Scientist: How does a small helical protein grip a site made entirely of loops, where histidines, acids and exposed backbone lie among a few greasy side chains? The target is a phosphoesterase from unclassified Candidatus Altiarchaeales, possibly a single domain of it, and the binder has 88 residues.

Target: MTKIGIISDTHIPTAAEEIPEPVLDEFSNVDEILHAGDFVSIEVLNILRDIAPTTGVKGNMDLFEVKMPAYRELKIGDLKIGLIHNAGSYRENPVKNPLNLAKSKGVDVLVYGHTHARFMKKIDDILLLNPGSPTSADSMGFMTAEICGKEIKVNIFEI

Starting binder: MKKEDMEKYAAKVASNMSNKFKKAGEMAIKLAEKITKNVDKLSPESRREIARKLMVVDDIAADSDDEEEMIRLMKKLIKEVEEIIKSQ

The two are predicted to dock like this:
């Protein structure tokens, strides 16, 4: 069993001065952290990496010092997980563009951000996960997940 | 919010806008210059308030191809930032 932290759009120091304490508390026991971009400062990445191995992607607001690719894939358990910041327009249909992207990448799970709107939905054996933002959202939050083989259990945290 | 962070972030927003829109980009560059000229007299709290306003406009711009919308939002943003600067 692998436990992961899932977070995005921390916007530090622009939206908040520091990572909210509930994030640090829940991530203290995870094996890995995924950050879907818009840190904004490299210091956020450094803090998270002091807690656990952290895989991140670059968001549109990230400062130049945040040198990360736009897209990354991981294998955790038997799941192929894609990580990206902007999964396409969500205004008319929050599923269409993320689902098409996940299918084109051949992933079992797509973790993304950008919208600051928490979203979780499983369609065609693909899980779409957007943790929202812990600092800049109407409903601030983040996630953890537990992975065993091809099974995944997502825990949603509101701040 | 530190002075250097405000300067870097304002410049980043201007860069994002100007890469996508010509006139709205010019407005964003001028706003970033105004923020930089006045950053020393802004409180850390005022800097973060400005950063939040910049973030909202930059987020809309990332998903928009409507420059008229962006010009309108930039005019509102500039007025709001100027009032924050004036209140210091």
């Amino acid at each position: 069993m692998t436990k992961i932290g899932i977070i995005s759009d921390t916007h530090i120091p622009t939206a908040a001065e520091e990572i909210p304490e509930p994030v640090l508390d829940e991530f203290s026991n995870v094996d890995e952290i995924l950050h879907a971009g818009d840190f904004v400062s490299i210091e956020v990445l450094n803090i998270l990496r002091d807690i656990a191995p952290t895989t991140g992607v670059k968001g549109n607001m990230d400062l130049f010092e945040v040198k990360m690719p736009a897209y990354r894939e991981l294998k955790i358990g038997d799941l192929k997980i894609g990580l990206i910041h902007n999964a396409g327009s969500y205004r008319e249909n929050p599923v269409k563009n993320p689902l098409n992207l996940a299918k084109s990448k051949g992933v079992d799970v797509l973790v993304y951000g950008h919208t600051h709107a928490r979203f979780m939905k499983k369609i065609d054996d693909i899980l779409l996960l957007n943790p929202g933002s812990p600092t800049s959202a109407d409903s601030m939050g983040f996630m953890t997940a537990e992975i065993c083989g091809k099974e995944i259990k997502v825990n949603i945290f509101e701040i | 919010m530190k002075k250097e962070d405000m300067e870097k972030y304002a410049a980043k927003v201007a860069s994002n806008m100007s890469n996508k829109f010509k006139k709205a980009g010019e407005m964003a560059i001028k706003l970033a210059e105004k923020i930089t000229k006045n950053v020393d007299k802004l409180s850390p709290e005022s800097r973060r308030e400005i950063a939040r306003k910049l973030m909202v406009v930059d987020d809309i711009a990332a998903d928009s191809d409507d420059e008229e919308e962006m010009i309108r939002l930039m005019k509102k943003l500039i007025k709001e930032v100027e009032e924050i600067i004036k209140s210091q």

Colleague: Polar groups that shed water there need new partners, while the greasy patches need cover. The binder approaches mainly with helices 1 and 3. Every structure and binding verdict here comes from computation, not measurement.

Scientist: Take M55→R, in helix 3. The methionine rests against target H11 and S136.

Colleague: That candidate is predicted to bind worse than the start. It has no reliable pose, so contacts cannot explain why, and methionine stays.

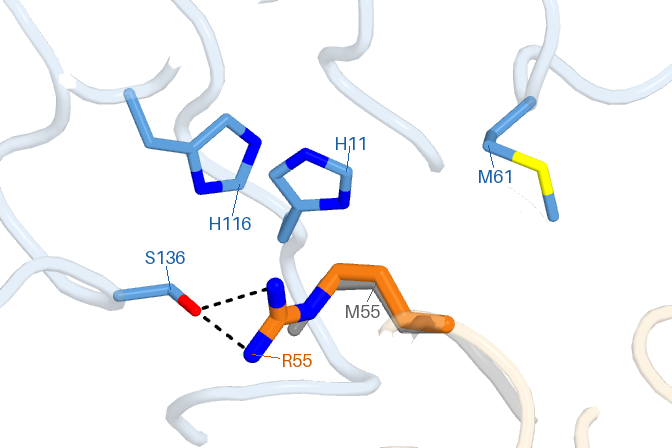
M55→R near target H11, H116 and S136, with the old side chain gray, the new one orange and target residues blue. Only one of the repeated predictions is pictured each time, with dashes for its possible hydrogen bonds; the text counts only contacts that most of the models share.

Scientist: What about R48→H, also in helix 3? The arginine lies along target T14, A15 and E17, forming a salt bridge with E17.

Colleague: It scores about level with the start and is not kept. Histidine hydrogen bonds to target E17 and the T14 backbone, while binder K8 loses its salt bridge to target E65. The new bonds may offset the losses.

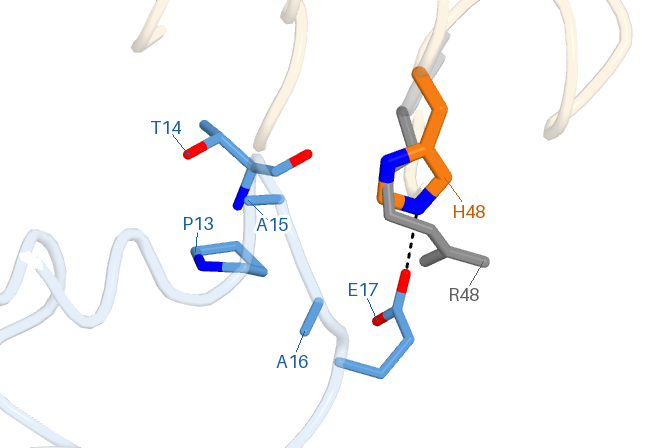
R48→H beside target T14, A15 and E17.

Scientist: And E80→D, in helix 4, where the glutamate has no lasting target contact?

Colleague: Predicted binding is essentially unchanged. Aspartate keeps the charge and makes no lasting contact either, so E80 remains.

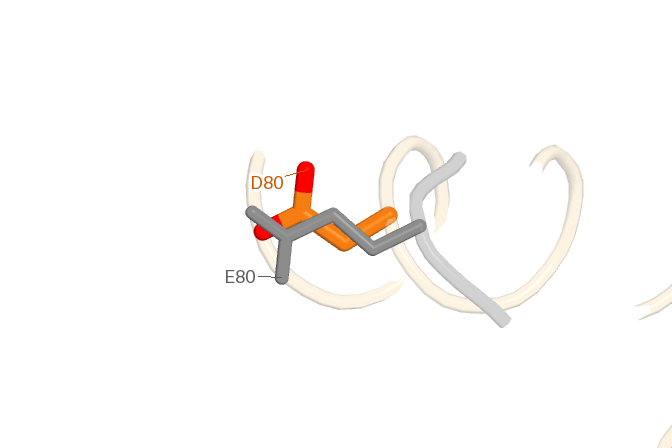
E80→D, with no target residue close enough to draw.

Scientist: Suppose the arginine paired with target E17 becomes lysine, R48→K.

Colleague: That is inferior by the score, with no dependable placement. Positive charge alone seems insufficient. Arginine and histidine both offer flat, nitrogen-bearing groups, which may suit this loop.

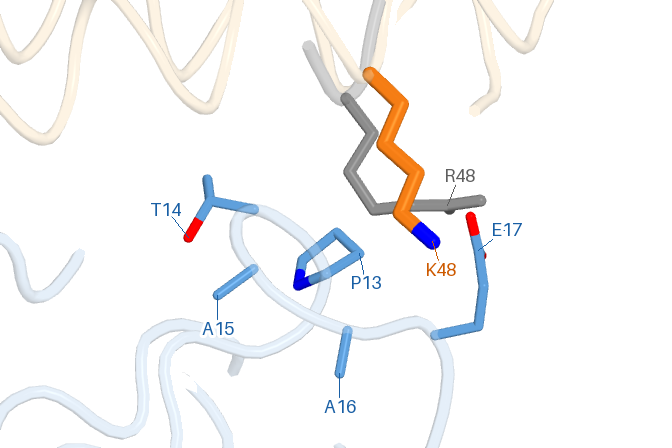
R48→K beside target T14, A15 and E17.

Scientist: In helix 1, K12 leans on target M61. What does K12→E do?

Colleague: It is predicted to diminish binding sharply, and the pose becomes uncertain. Glutamate has less hydrocarbon to lay against methionine, and it might be repelled by the nearby target D62.

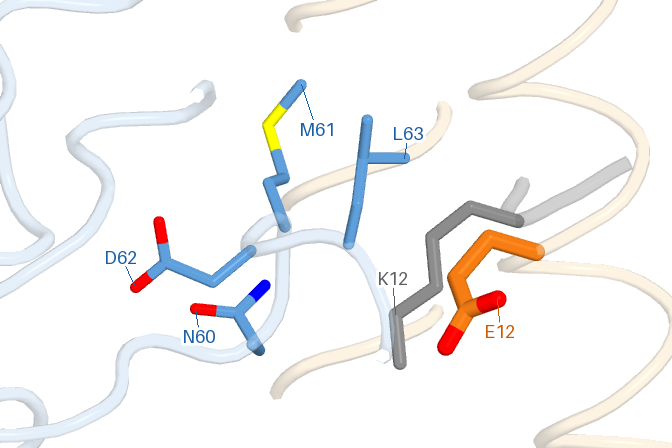
K12→E near target M61 and D62.

Scientist: Its neighbor V13 also contacts target M61. How does V13→F fare?

Colleague: It scores above the start and becomes the running best. Yet the ring only grazes M61, so direct contact does not explain the gain. It may help position the surrounding binder side chains.

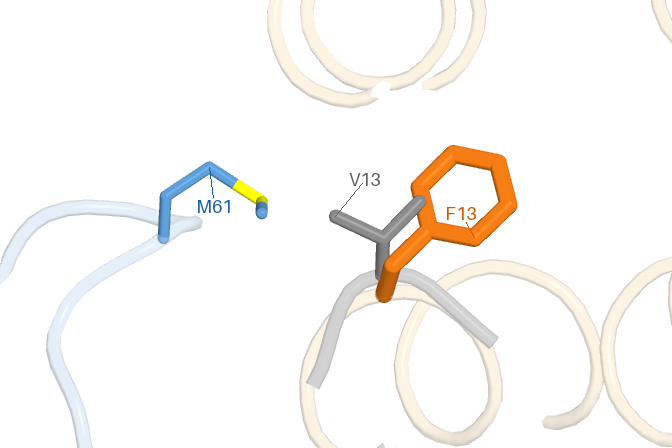
V13→F near target M61.

Scientist: Now combine K8→R, R48→L, M55→L and D63→N. In the running best, K8 touches target L63 and pairs with E65. R48 meets target T14, E17 and the P13 backbone, M55 touches target H11 and H116, and D63 hydrogen bonds to target H114.

Colleague: This candidate is predicted to bind far worse, and no trustworthy pose emerges. Leucine at binder position 48 cannot form a salt bridge, but the blame cannot be assigned to any one mutation. All are dropped.

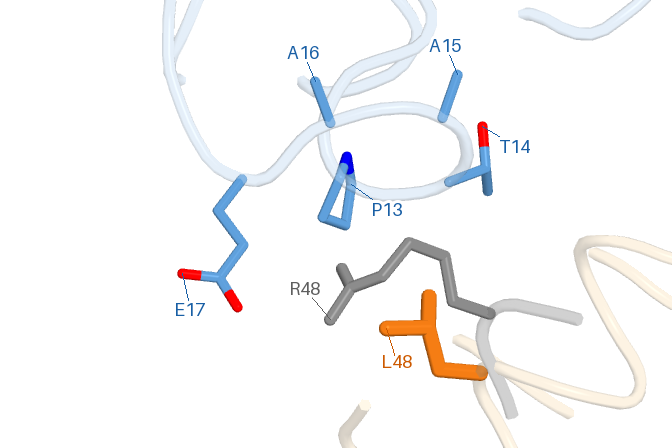
R48→L, one of the combined mutations, beside target P13, T14 and E17.

Scientist: What about D63→L alone, replacing the helix 3 aspartate that bonds to target H114?

Colleague: It scores far below the running best, without a convincing pose. A greasy side chain probably fits poorly among polar target residues such as N86, S89 and H114.

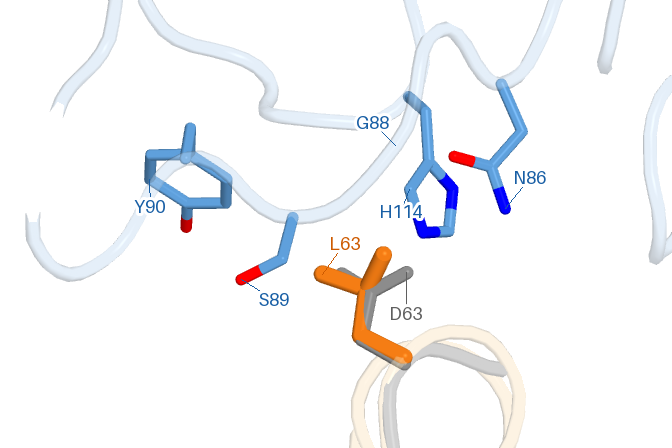
D63→L near target N86, S89 and H114.

Scientist: And F13→M, where the ring just brushes target M61?

Colleague: Predicted binding is diminished, so phenylalanine stays. Methionine brushes M61 too, but binder Y9 loses contact with target V40. That fits an indirect role, with the ring perhaps supporting its neighbors better than valine or methionine does.

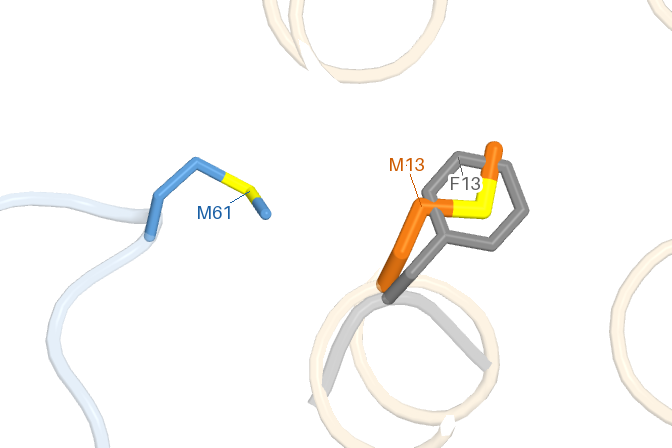
F13→M near target M61.

Scientist: Consider R48→S. The arginine bonds to the target's P13 backbone, covers T14 and pairs with E17.

Colleague: Serine is inferior by the score. It hardly reaches T14 or E17, presumably being too short. Elsewhere, binder Y9 leaves target V40, and binder D58 loses its hydrogen bond to target N60.

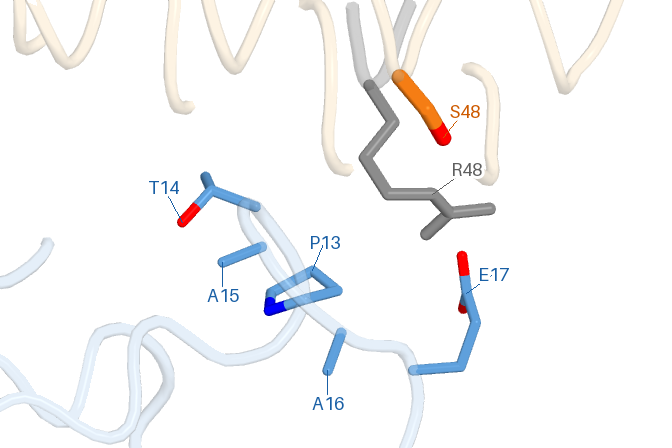
R48→S beside target P13, T14 and E17.

Scientist: D59, in helix 3, sits near the like charge of target D38. What happens with D59→Y?

Colleague: The two score about the same, and aspartate is retained. Tyrosine removes that charge pairing, hydrogen bonds to target Y90 and lies against H114 and T115. The contacts do not explain why this brings no gain.

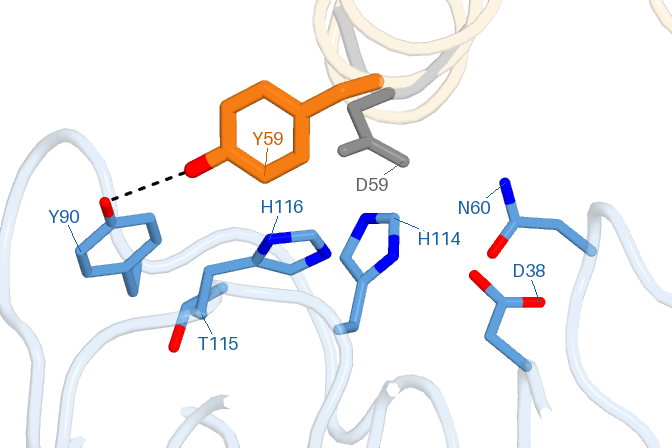
D59→Y among target D38, Y90, H114 and T115.

Scientist: Back in helix 1, K8 lies against target L63 and forms a salt bridge with E65. What of K8→F?

Colleague: It is predicted to bind far worse, with no secure placement. A ring could cover leucine, but it has nothing to offer the glutamate, which may account for part of the loss.

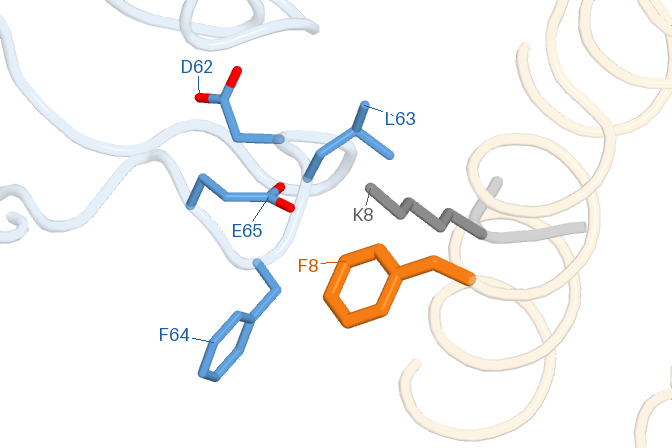
K8→F near target L63, F64 and E65.

Scientist: And K8→Y, putting a ring with a hydroxyl in place of that same lysine?

Colleague: This too scores far below the running best. Tyrosine contacts target L63 and F64, but the salt bridge is gone. Binder D5 shifts from target P13 to L63, and binder K12 leaves target M61. Helix 3 gains contacts with target P13 and H116, yet the ring seems to unsettle helix 1.

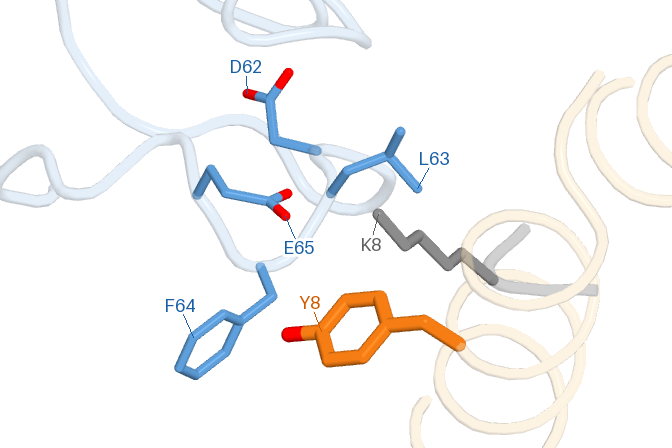
K8→Y near target L63, F64 and E65.

Scientist: What if R48→E replaces the arginine spanning target P13, T14 and E17?

Colleague: The mutation is predicted to diminish binding greatly. The new glutamate sits close to target E17, so an attraction probably turns into a repulsion.

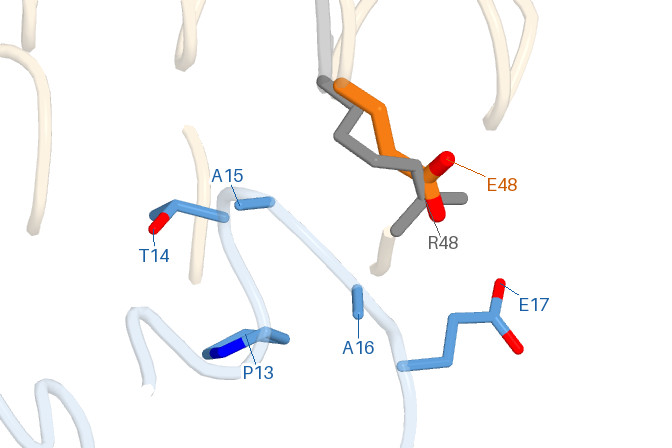
R48→E beside target P13, T14 and E17.

Scientist: Then how about K8→E, reversing the charge that pairs with target E65?

Colleague: It is inferior by the score, though less so than the aromatic candidates. Glutamate touches target L63 and F64 and hydrogen bonds to the F64 backbone, while binder D5 again trades target P13 for L63. Binder D63 also meets target R91. A flexible polar chain may adapt better than a ring, but lysine stays.

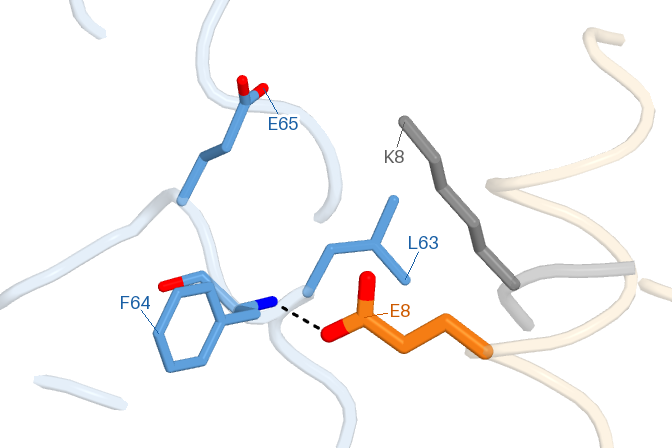
K8→E near target L63, F64 and E65.

Scientist: A62, in helix 3, makes only glancing contact with target N60, N86 and H114. What does A62→E do?

Colleague: It is predicted to boost binding, and joins F13 in the running best. Glutamate settles against N60 and H114 and hydrogen bonds to N86. It appears to fill a polar space that alanine leaves open.

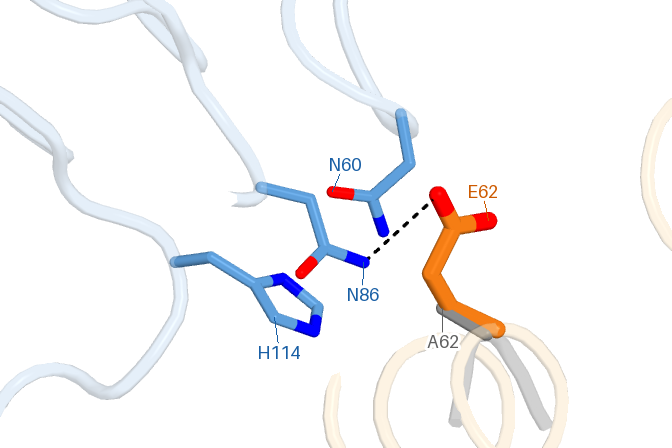
A62→E among target N60, N86 and H114.

Scientist: Take M17→E, K23→E, M55→R and D58→N together. M17 in helix 1 and K23 in helix 2 have no lasting target contact. M55 touches target H11 and H116, while D58 bonds to target N60 and touches M61.

Colleague: The candidate is superior by the score, so the whole set is carried forward. R55 keeps the histidine contacts and adds a hydrogen bond to target S136. N58 preserves the aspartate's contacts without its charge, and the new glutamates stay off the interface. Binder D63 loses its bonds to target N86 and H114, so those seem dispensable here. No single mutation can take the credit. M55→R alone scores below the starting design, so its effect may depend on the surrounding changes.

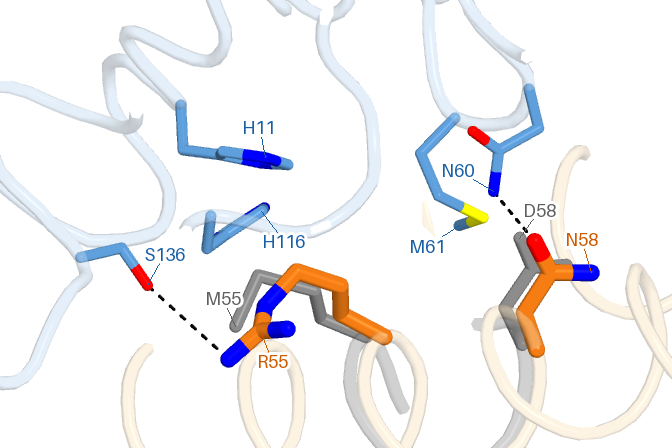
M55→R and D58→N near target H11, N60, M61, H116 and S136.

Scientist: And E80→D on this background, where the glutamate still lacks a steady target contact?

Colleague: The score is about unchanged. Aspartate also stays clear of the target, and E80 is retained.

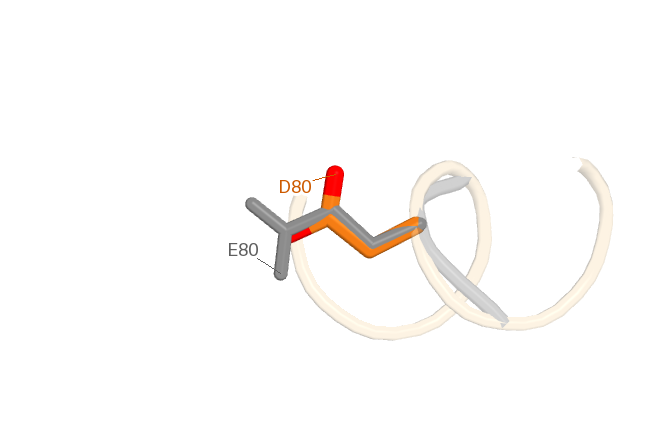
E80→D, with no target residue near enough to be shown.

Scientist: Which design comes out best overall?

Colleague: The one carrying V13→F, M17→E, K23→E, M55→R, D58→N and A62→E. It is predicted to bind far better than the start, and its interface is modelled with confidence.

Final binder: MKKEDMEKYAAKFASNESNKFKEAGEMAIKLAEKITKNVDKLSPESRREIARKLRVVNDIAEDSDDEEEMIRLMKKLIKEVEEIIKSQ

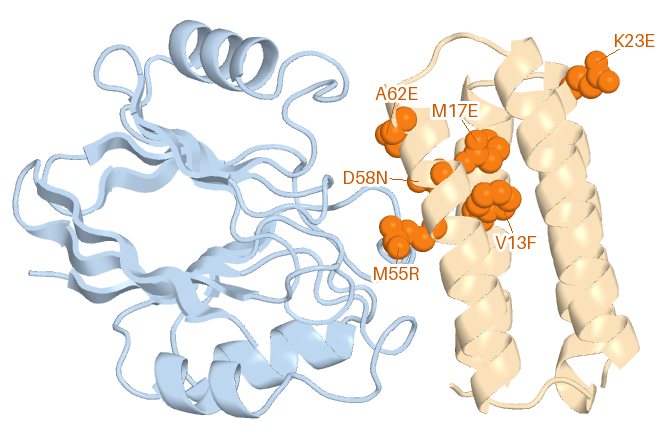
The final complex, with the target pale blue, the binder pale orange and the side chains that differ from the start as orange spheres.

Scientist: So what does this target want from a binder?

Colleague: In helix 1, the predictions favor lysine at position 8, reaching across target L63 to E65, and lysine at 12, against target M61. Binder Y9 covers target T14, V40, M61 and L63, and phenylalanine is preferred at 13 despite little direct contact.

In helix 3, they favor arginine at 48 to engage target T14 and E17, with histidine a comparable alternative. The stretch facing target N60 and the histidines suits polar side chains: glutamate at 62, aspartate at 63, and R55 with N58, a pair supported only as part of a larger set. Position 59 tolerates aspartate or tyrosine.

They disfavor aromatic rings at binder position 8, acids at 8, 12 or 48, lysine or serine at 48, and leucine at 63. Extra contacts alone do not ensure better predicted binding, so each side chain should match the reach and polarity of the loop it faces.